# Editing a minibinder against an actinomycete DNA alkylation repair protein

The surface this binder covers is mostly helical, with exposed tryptophans and aliphatic side chains flanked by charged residues and a stretch of loop. It belongs to a DNA alkylation repair protein from Actinomycetes, possibly just one domain of it. All structures and binding effects described here come from a prediction model, and none from a bench experiment.

Target sequence: WPTSGASHPLRTPYPEEPVKSGHAAALRDRWFGDADPVIAAAGWSLTARDITAGRDAGPHDLTTLLDLIEAEMASSPEVLQWSQNEVLAQTGIRHPELRDRALAVGEKLGVFRDYPTAKNCVSPFAPVWITEMVARQD

Starting binder, 85 residues: DDDDDELDELQEFFRRLAKKVEEIAEKSGFDFSEAEIVHFAAALFIPILEDDSFDDRFDPDSDFLMDLLQNFEMMPSFFFFRKRR

This is the structural model for those sequences.
Amino acid sequence: WPTSGASHPLRTPYPEEPVKSGHAAALRDRWFGDADPVIAAAGWSLTARDITAGRDAGPHDLTTLLDLIEAEMASSPEVLQWSQNEVLAQTGIRHPELRDRALAVGEKLGVFRDYPTAKNCVSPFAPVWITEMVARQD
Amino acid sequence: DDDDDELDELQEFFRRLAKKVEEIAEKSGFDFSEAEIVHFAAALFIPILEDDSFDDRFDPDSDFLMDLLQNFEMMPSFFFFRKRR
Repeated sequence: WPTSGASHPLRTPYPEEPVKSGHAAALRDRWFGDADPVIAAAGWSLTARDITAGRDAGPHDLTTLLDLIEAEMASSPEVLQWSQNEVLAQTGIRHPELRDRALAVGEKLGVFRDYPTAKNCVSPFAPVWITEMVARQD
Repeated sequence: DDDDDELDELQEFFRRLAKKVEEIAEKSGFDFSEAEIVHFAAALFIPILEDDSFDDRFDPDSDFLMDLLQNFEMMPSFFFFRKRR
């Protein structure tokens, strides 16, 4: 039973093949609106991962995701804020036409603005995160 | 119908994975917030789904999770949320 695919979650992240991503997409979509903030946070994290990979991020287009973040993130439980913020940052990193809006939403909300960040780490504050990652793309 | 049952099983598996990540972090001396635990569990969960290794007998308490500790510092995205030691 556990024989096929027995090698391998131990490898570093390996973004090449979205084989069987149907379960991940179905879970992402189901979890996205869950009343349990832990499950919802997982759904938002899966959404962010798909945005990062350039995949379809679910039934909501990116502008709808930005609308939800703008309306809800500042008052969400902290566990959910982290995943919503990841979607915000990855949208601004991956989509130049939405970048100015993602930066503006991050500045407006201020979530994680003062988060203590180690010297060799990137700040989770979305305007800083987006700006640093875009600079590395150049 | 059967898809809903499978999604319920995967949701329960995710909850167990998150709890296991919390236990490993505590034993290792890491003071992870709930958000850090969920982020790490989600990062581990996606490769499990994509590798087609999941079925109803997959046990998050297996050797896979014992290796979680050994590979913890090899997950660069995690460093966004954690101070360097």

The binder's helix 1 lies along target Leu27, Arg30, Trp31 and Ile39. Helix 2 runs from target Val38 and Val79 toward Arg49, and helix 4 reaches Trp82 and the loop around Val122. Each mutant is made from, and compared with, the current lead, initially the starting design. Edited positions always belong to the binder.

## Asn71→Trp

Asn71→Trp is predicted to weaken binding. The helix 3 asparagine only grazes target Leu10, and with tryptophan the model cannot place the binder confidently. The bulky ring may be hard to accommodate here.

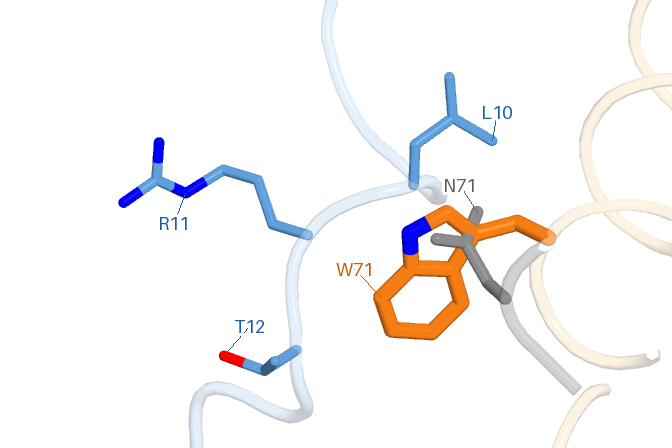
Asn71→Trp laid onto the earlier pose near target Leu10, Arg11 and Thr12, with the old side chain gray, the new one orange and target residues blue. Throughout, dashed lines are the polar contacts of just the one model drawn; only those that persist from model to model count as bonds in the text.

## Asp8→Leu

The Asp8→Leu mutant comes out behind in the prediction. Asp8, in helix 1, forms a salt bridge with target Arg30 that uncharged leucine cannot make. No reliable pose emerges, suggesting that the charge pair helps position this helix.

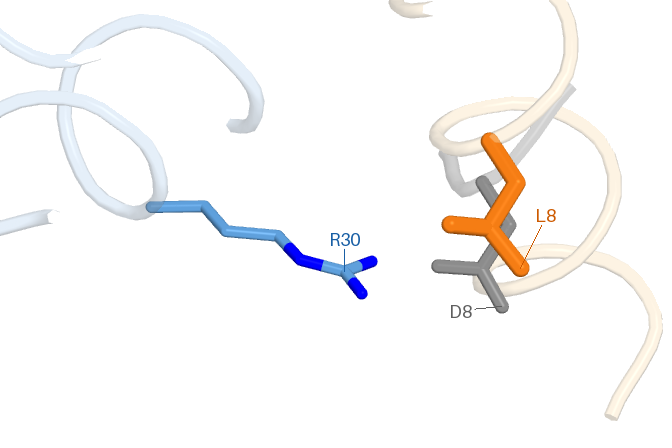
Asp8→Leu beside target Arg30.

## Val38→His

Val38→His is superior by the score and becomes the current lead. The helix 2 valine sits against target Val38, Ala41, Ala42 and Val79, while histidine keeps only Val38. The binder shifts, bringing its Phe14 onto target Val38 and its Glu36 onto target Trp82, as its Glu34 and Ala35 give up some packing. The benefit may come from this reseating rather than from histidine's own contacts.

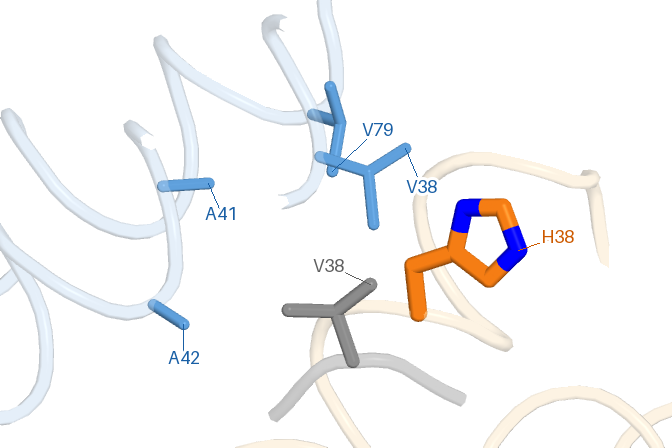
Val38→His among target Val38, Ala41, Ala42 and Val79.

## Ala25→Gly

Ala25→Gly is predicted to weaken binding severely. Ala25 has no lasting contact with the target, yet the mutant's pose becomes uncertain. Glycine makes the backbone more flexible and probably destabilizes helix 1.

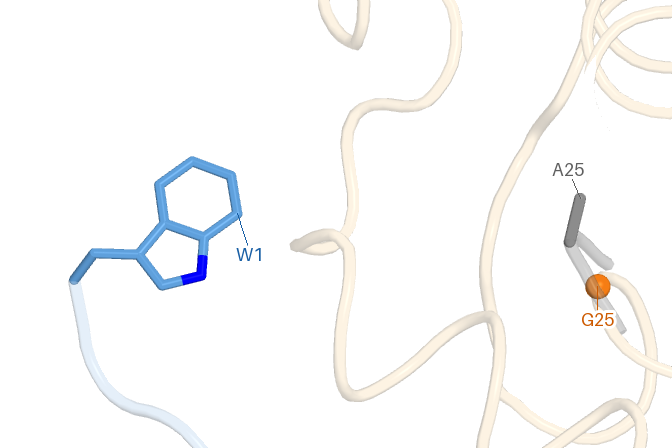
Ala25→Gly with target Trp1.

## Asp51→Ala and Phe80→Leu

Together, Asp51→Ala and Phe80→Leu leave predicted binding about unchanged. Loop position 51 stays clear of the target. In helix 4, Phe80 rests on target Trp82 and Tyr115, whereas leucine merely brushes Ala118, so that aromatic packing appears dispensable in this combination.

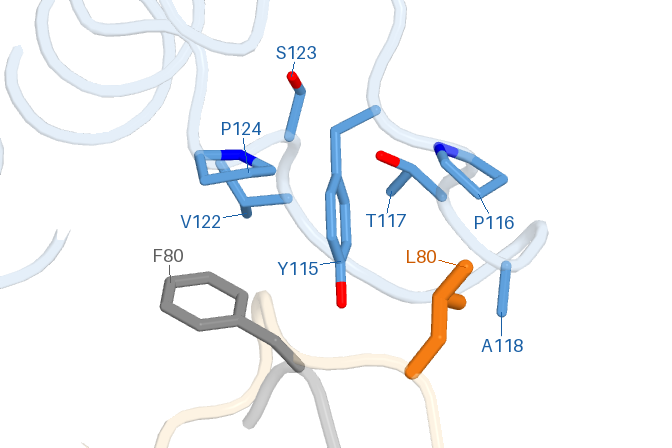
Phe80→Leu by the target loop containing Tyr115, Ala118 and Val122.

## Glu73→Arg

Glu73→Arg comes out level in the prediction. Neither side chain at this loop position engages the target, which may explain why reversing the charge matters so little.

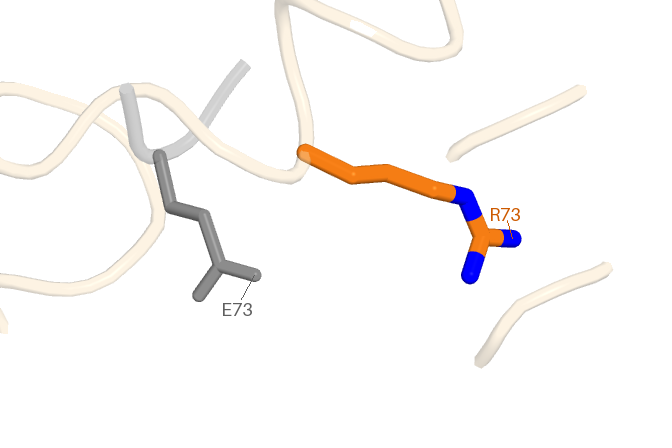
Glu73→Arg, the old binder laid onto the new pose, with no target residue close enough to draw.

## Leu69→Ile and Phe79→Asn

By the score, Leu69→Ile with Phe79→Asn roughly ties the current lead. Position 69 in helix 3 remains off the interface, and position 79 trades a light touch on target Val122 for one on Cys121. Binder Phe80 gains a backbone hydrogen bond to target Val122 and packing on Trp129 and Met133, while binder Phe14 leaves target Val38. Helix 4 seems able to rearrange with little net effect.

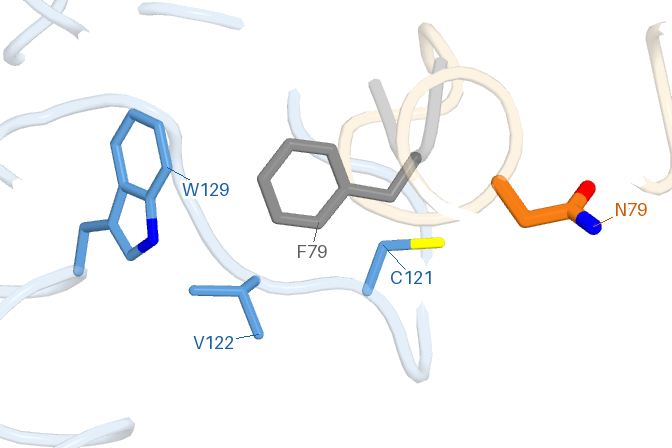
Phe79→Asn near target Cys121, Val122 and Trp129.

## Phe14→Lys and Phe45→Tyr

The mutant carrying Phe14→Lys and Phe45→Tyr falls far behind in the prediction, with no dependable pose. Phe14 in helix 1 covers target Trp31, Val38, Ile39 and Ala42, and Phe45 in helix 2 covers Leu27 and Trp31. Burying a charge or a hydroxyl on this greasy patch is probably costly, though the pair cannot show which edit does the damage.

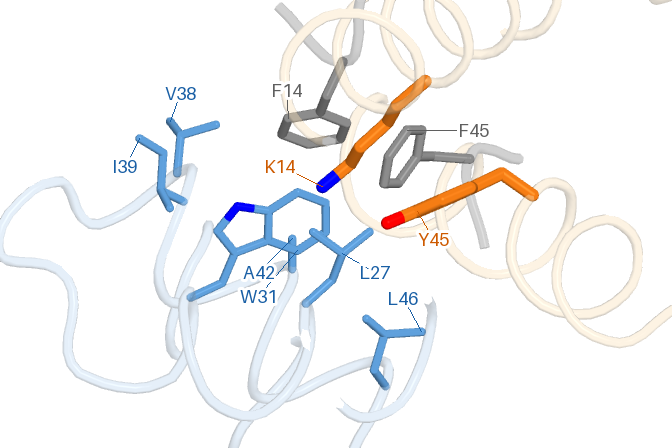
Phe14→Lys and Phe45→Tyr over target Leu27, Trp31, Val38, Ile39 and Ala42.

## Ile46→Val, Asn71→Glu and Phe80→Leu

Combining Ile46→Val, Asn71→Glu and Phe80→Leu is predicted to weaken binding. In helix 2, the shorter valine keeps target Leu46 and Arg49 but loses Ser45, and Glu71 skims target His8. Position 80 leaves target Trp82 and Tyr115 for Val122 and Met133, adding a backbone hydrogen bond to Val122. These mixed changes identify no single cause.

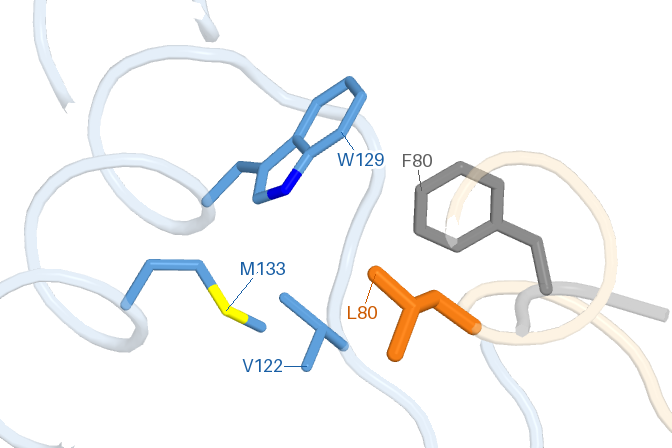
Phe80→Leu near target Val122, Trp129 and Met133, the old binder laid onto the new pose.

## Phe72→Met

Phe72→Met makes no real difference to the score. This loop phenylalanine lies against target Trp1, which methionine scarcely reaches. Either that contact matters little, or binder Phe81 compensates by settling onto target Ser123 and Trp129.

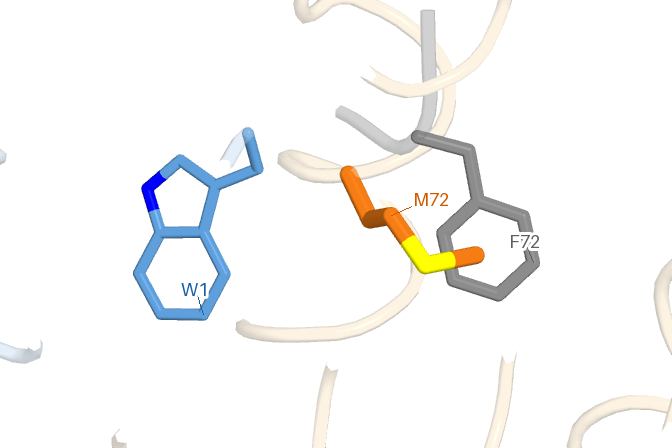
Phe72→Met beside target Trp1, the old binder laid onto the new pose.

## Phe14→Met

Phe14→Met is far inferior by the score, and its placement is uncertain. Methionine is hydrophobic too, so the patch formed by target Trp31, Val38, Ile39 and Ala42 seems to need more than greasiness, probably the broad, rigid face of a ring.

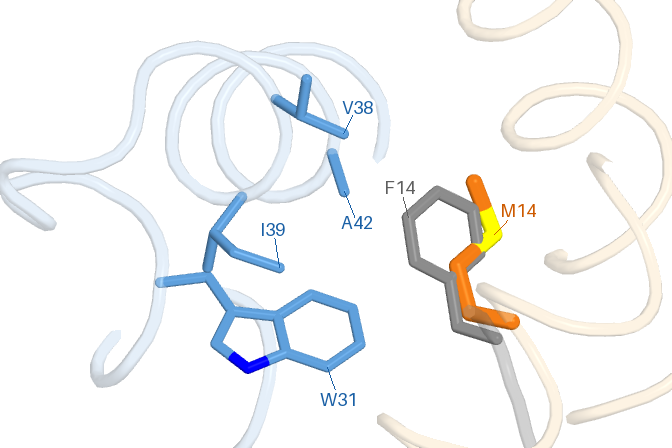
Phe14→Met over target Trp31, Val38, Ile39 and Ala42.

## Asp2→Pro

Asp2→Pro is predicted to strengthen binding and is carried forward. The aspartate, just ahead of helix 1, has no stable partner, while proline nestles against target Gly22, His23 and Ala26. Its compact, nonpolar ring plausibly suits this patch and extends the interface, although binder Phe14 slips off target Val38.

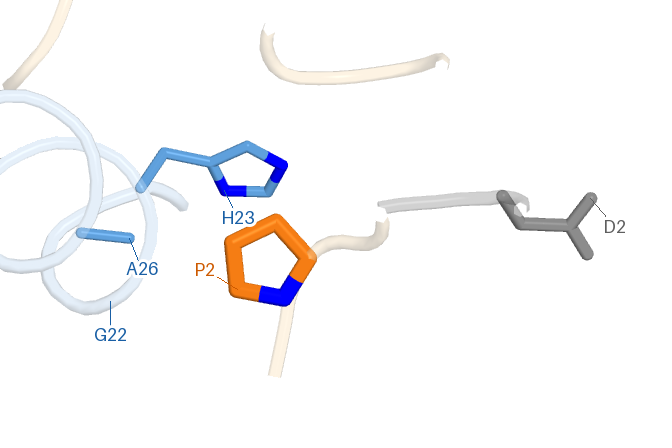
Asp2→Pro against target Gly22, His23 and Ala26, the old binder laid onto the new pose.

## Arg15→Val and Ile46→Met

With Arg15→Val and Ile46→Met, the mutant comes out behind in the prediction. Arg15 in helix 1 pairs with target Asp36 and leans on Ile39, but valine loses the salt bridge and hardly reaches Ile39. Met46 retains isoleucine's contacts with target Ser45, Leu46 and Arg49. Position 15 is therefore the likelier cause, though it is not tested alone.

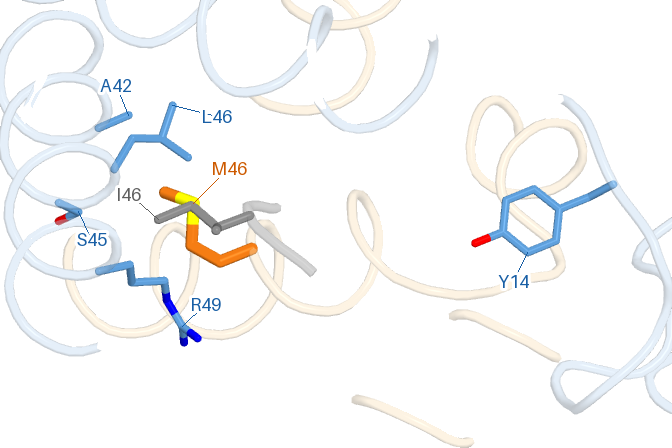
Ile46→Met beside target Ser45, Leu46 and Arg49.

## Gln11→Glu and Ala42→Leu

Gln11→Glu plus Ala42→Leu comes out ahead in the prediction, and both edits join the current lead. In helix 1, Glu11 keeps glutamine's hydrogen bond to target Trp31 and adds a salt bridge with Arg30. In helix 2, Leu42 retains target Ala42 and extends to Ser45. Better charge pairing and fuller packing are both plausible contributors.

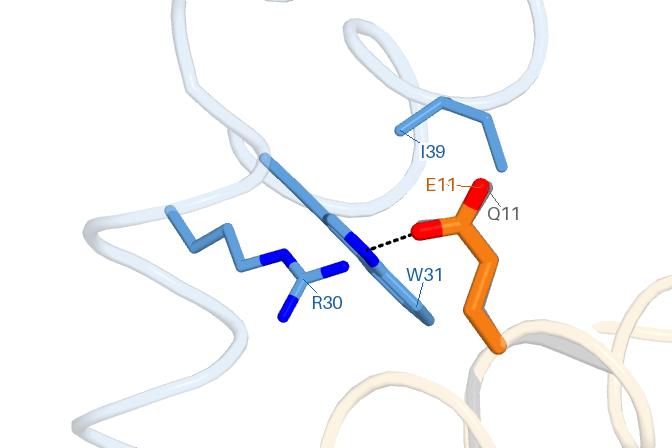
Gln11→Glu with target Arg30, Trp31 and Ile39.

## Ala18→Phe, Phe80→Leu and Phe81→His

The combination of Ala18→Phe, Phe80→Leu and Phe81→His is superior by the score, so all three are kept. Phe18 reaches from helix 1 to target Val38, which alanine does not. Leu80 firms up a marginal contact with target Cys121, and His81 loses phenylalanine's faint contacts around target Tyr115. Binder His38 also gains a hydrogen bond to the backbone of target Val38. Extra hydrophobic cover may help, but no edit can be credited alone.

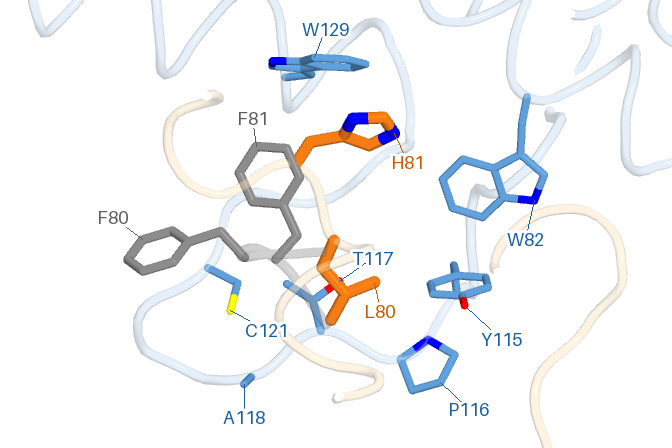
Phe80→Leu and Phe81→His near target Trp82, Tyr115 and Cys121, the old binder laid onto the new pose.

## Ile46→Val and Asn71→Glu

Ile46→Val with Asn71→Glu leaves predicted binding essentially where it was. Valine holds target Arg49 but loses Leu46, and position 71 stays off the target. Both edits appeared in an earlier mutant that fell behind, so their effect may depend on the surrounding sequence.

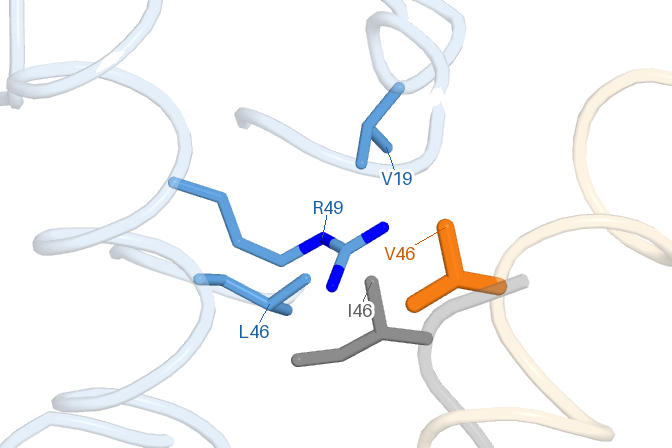
Ile46→Val near target Val19, Leu46 and Arg49.

## Ala35→Pro and Asp52→Gly

The prediction puts Ala35→Pro with Asp52→Gly on a par with the current lead. Early in helix 2, proline adds target Glu78 and Val79 to alanine's contact with Trp82. In the loop, Gly52 grazes target Val19 where aspartate has no steady partner. The added contacts bring no evident gain.

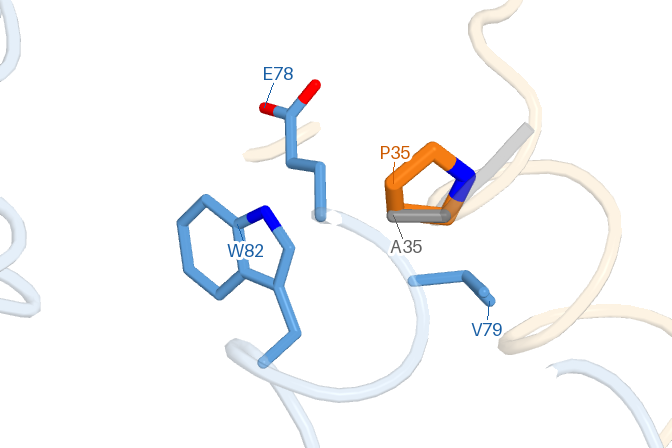
Ala35→Pro against target Glu78, Val79 and Trp82.

## Asp51→Ala and Asp59→Glu

Asp51→Ala and Asp59→Glu together are predicted to strengthen binding, and both are retained. Neither loop position engages the target before or after, so direct contacts do not explain the result. The effect may be indirect, since a shift brings binder His39 onto target Trp82 and binder Leu49 onto target His23.

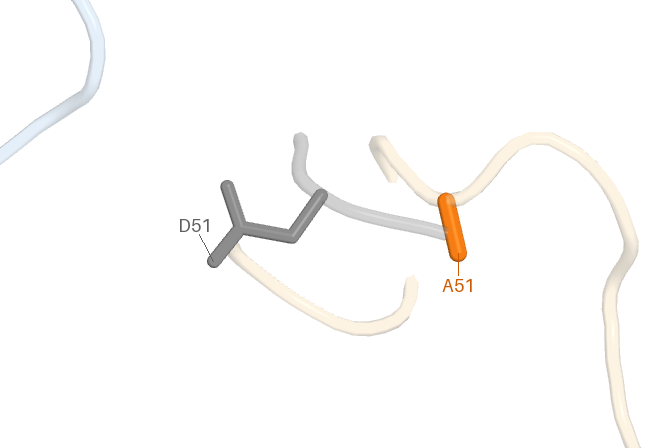
Asp51→Ala, the old binder laid onto the new pose, with no target residue close enough to draw.

## Phe14→Met in the updated background

Phe14→Met, now made with Phe18 present, comes out far behind in the prediction. Methionine touches target Trp31 and Ala42 but loses phenylalanine's contact with Ile39, and helix 2 resettles. Again, a flexible chain seems a poor substitute for the ring.

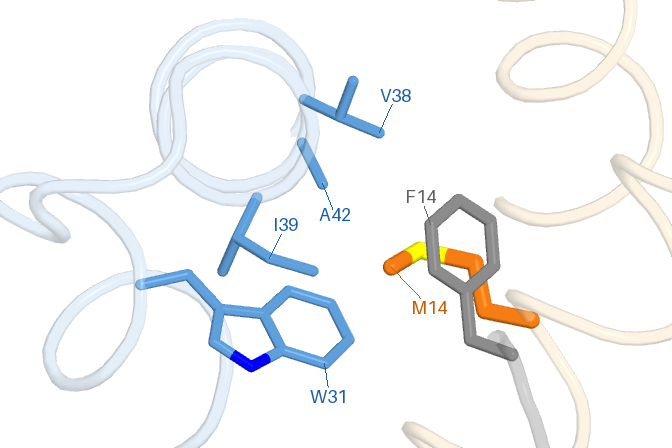
Phe14→Met amid target Trp31, Val38, Ile39 and Ala42.

## The resulting design

The best design carries Asp2→Pro, Gln11→Glu, Ala18→Phe, Val38→His, Ala42→Leu, Asp51→Ala, Asp59→Glu, Phe80→Leu and Phe81→His. It is far superior to the start by the score, and its interface is modelled with confidence.

Final sequence: DPDDDELDELEEFFRRLFKKVEEIAEKSGFDFSEAEIHHFALALFIPILEADSFDDRFEPDSDFLMDLLQNFEMMPSFFLHRKRR

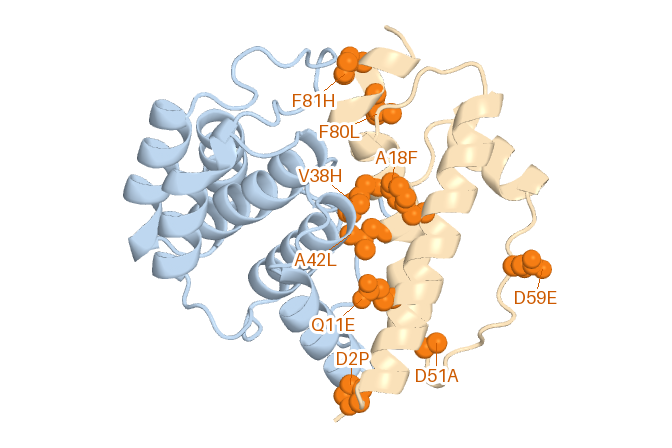
The final complex, target pale blue and binder pale orange, with side chains that differ from the start as orange spheres.

## What this target wants from a binder

The predictions favor a hydrophobic center, above all phenylalanine at binder position 14 against target Trp31, Ile39 and Ala42. In the final model, binder Leu7, Leu10, Phe45 and Leu49 surround target Leu27, while Phe18 and Leu42 extend the nonpolar cover.

Around that center, they favor complementary charges: acids at binder 8 and 11 for target Arg30, and arginine at 15 for target Asp36. Binder Glu50 also pairs with target Arg49, though it is never edited. Proline suits position 2, and histidine suits 38, where it ends up hydrogen bonding to the backbone of target Val38 and Ala42. Helix 4 covers target Trp82 and the nearby loop, finally through Phe78, Phe79 and His81, but its contacts vary and give less firm guidance.

The predictions argue against replacing Phe14 with a flexible side chain, removing the salt bridges of helix 1, putting glycine at position 25, or putting tryptophan at 71.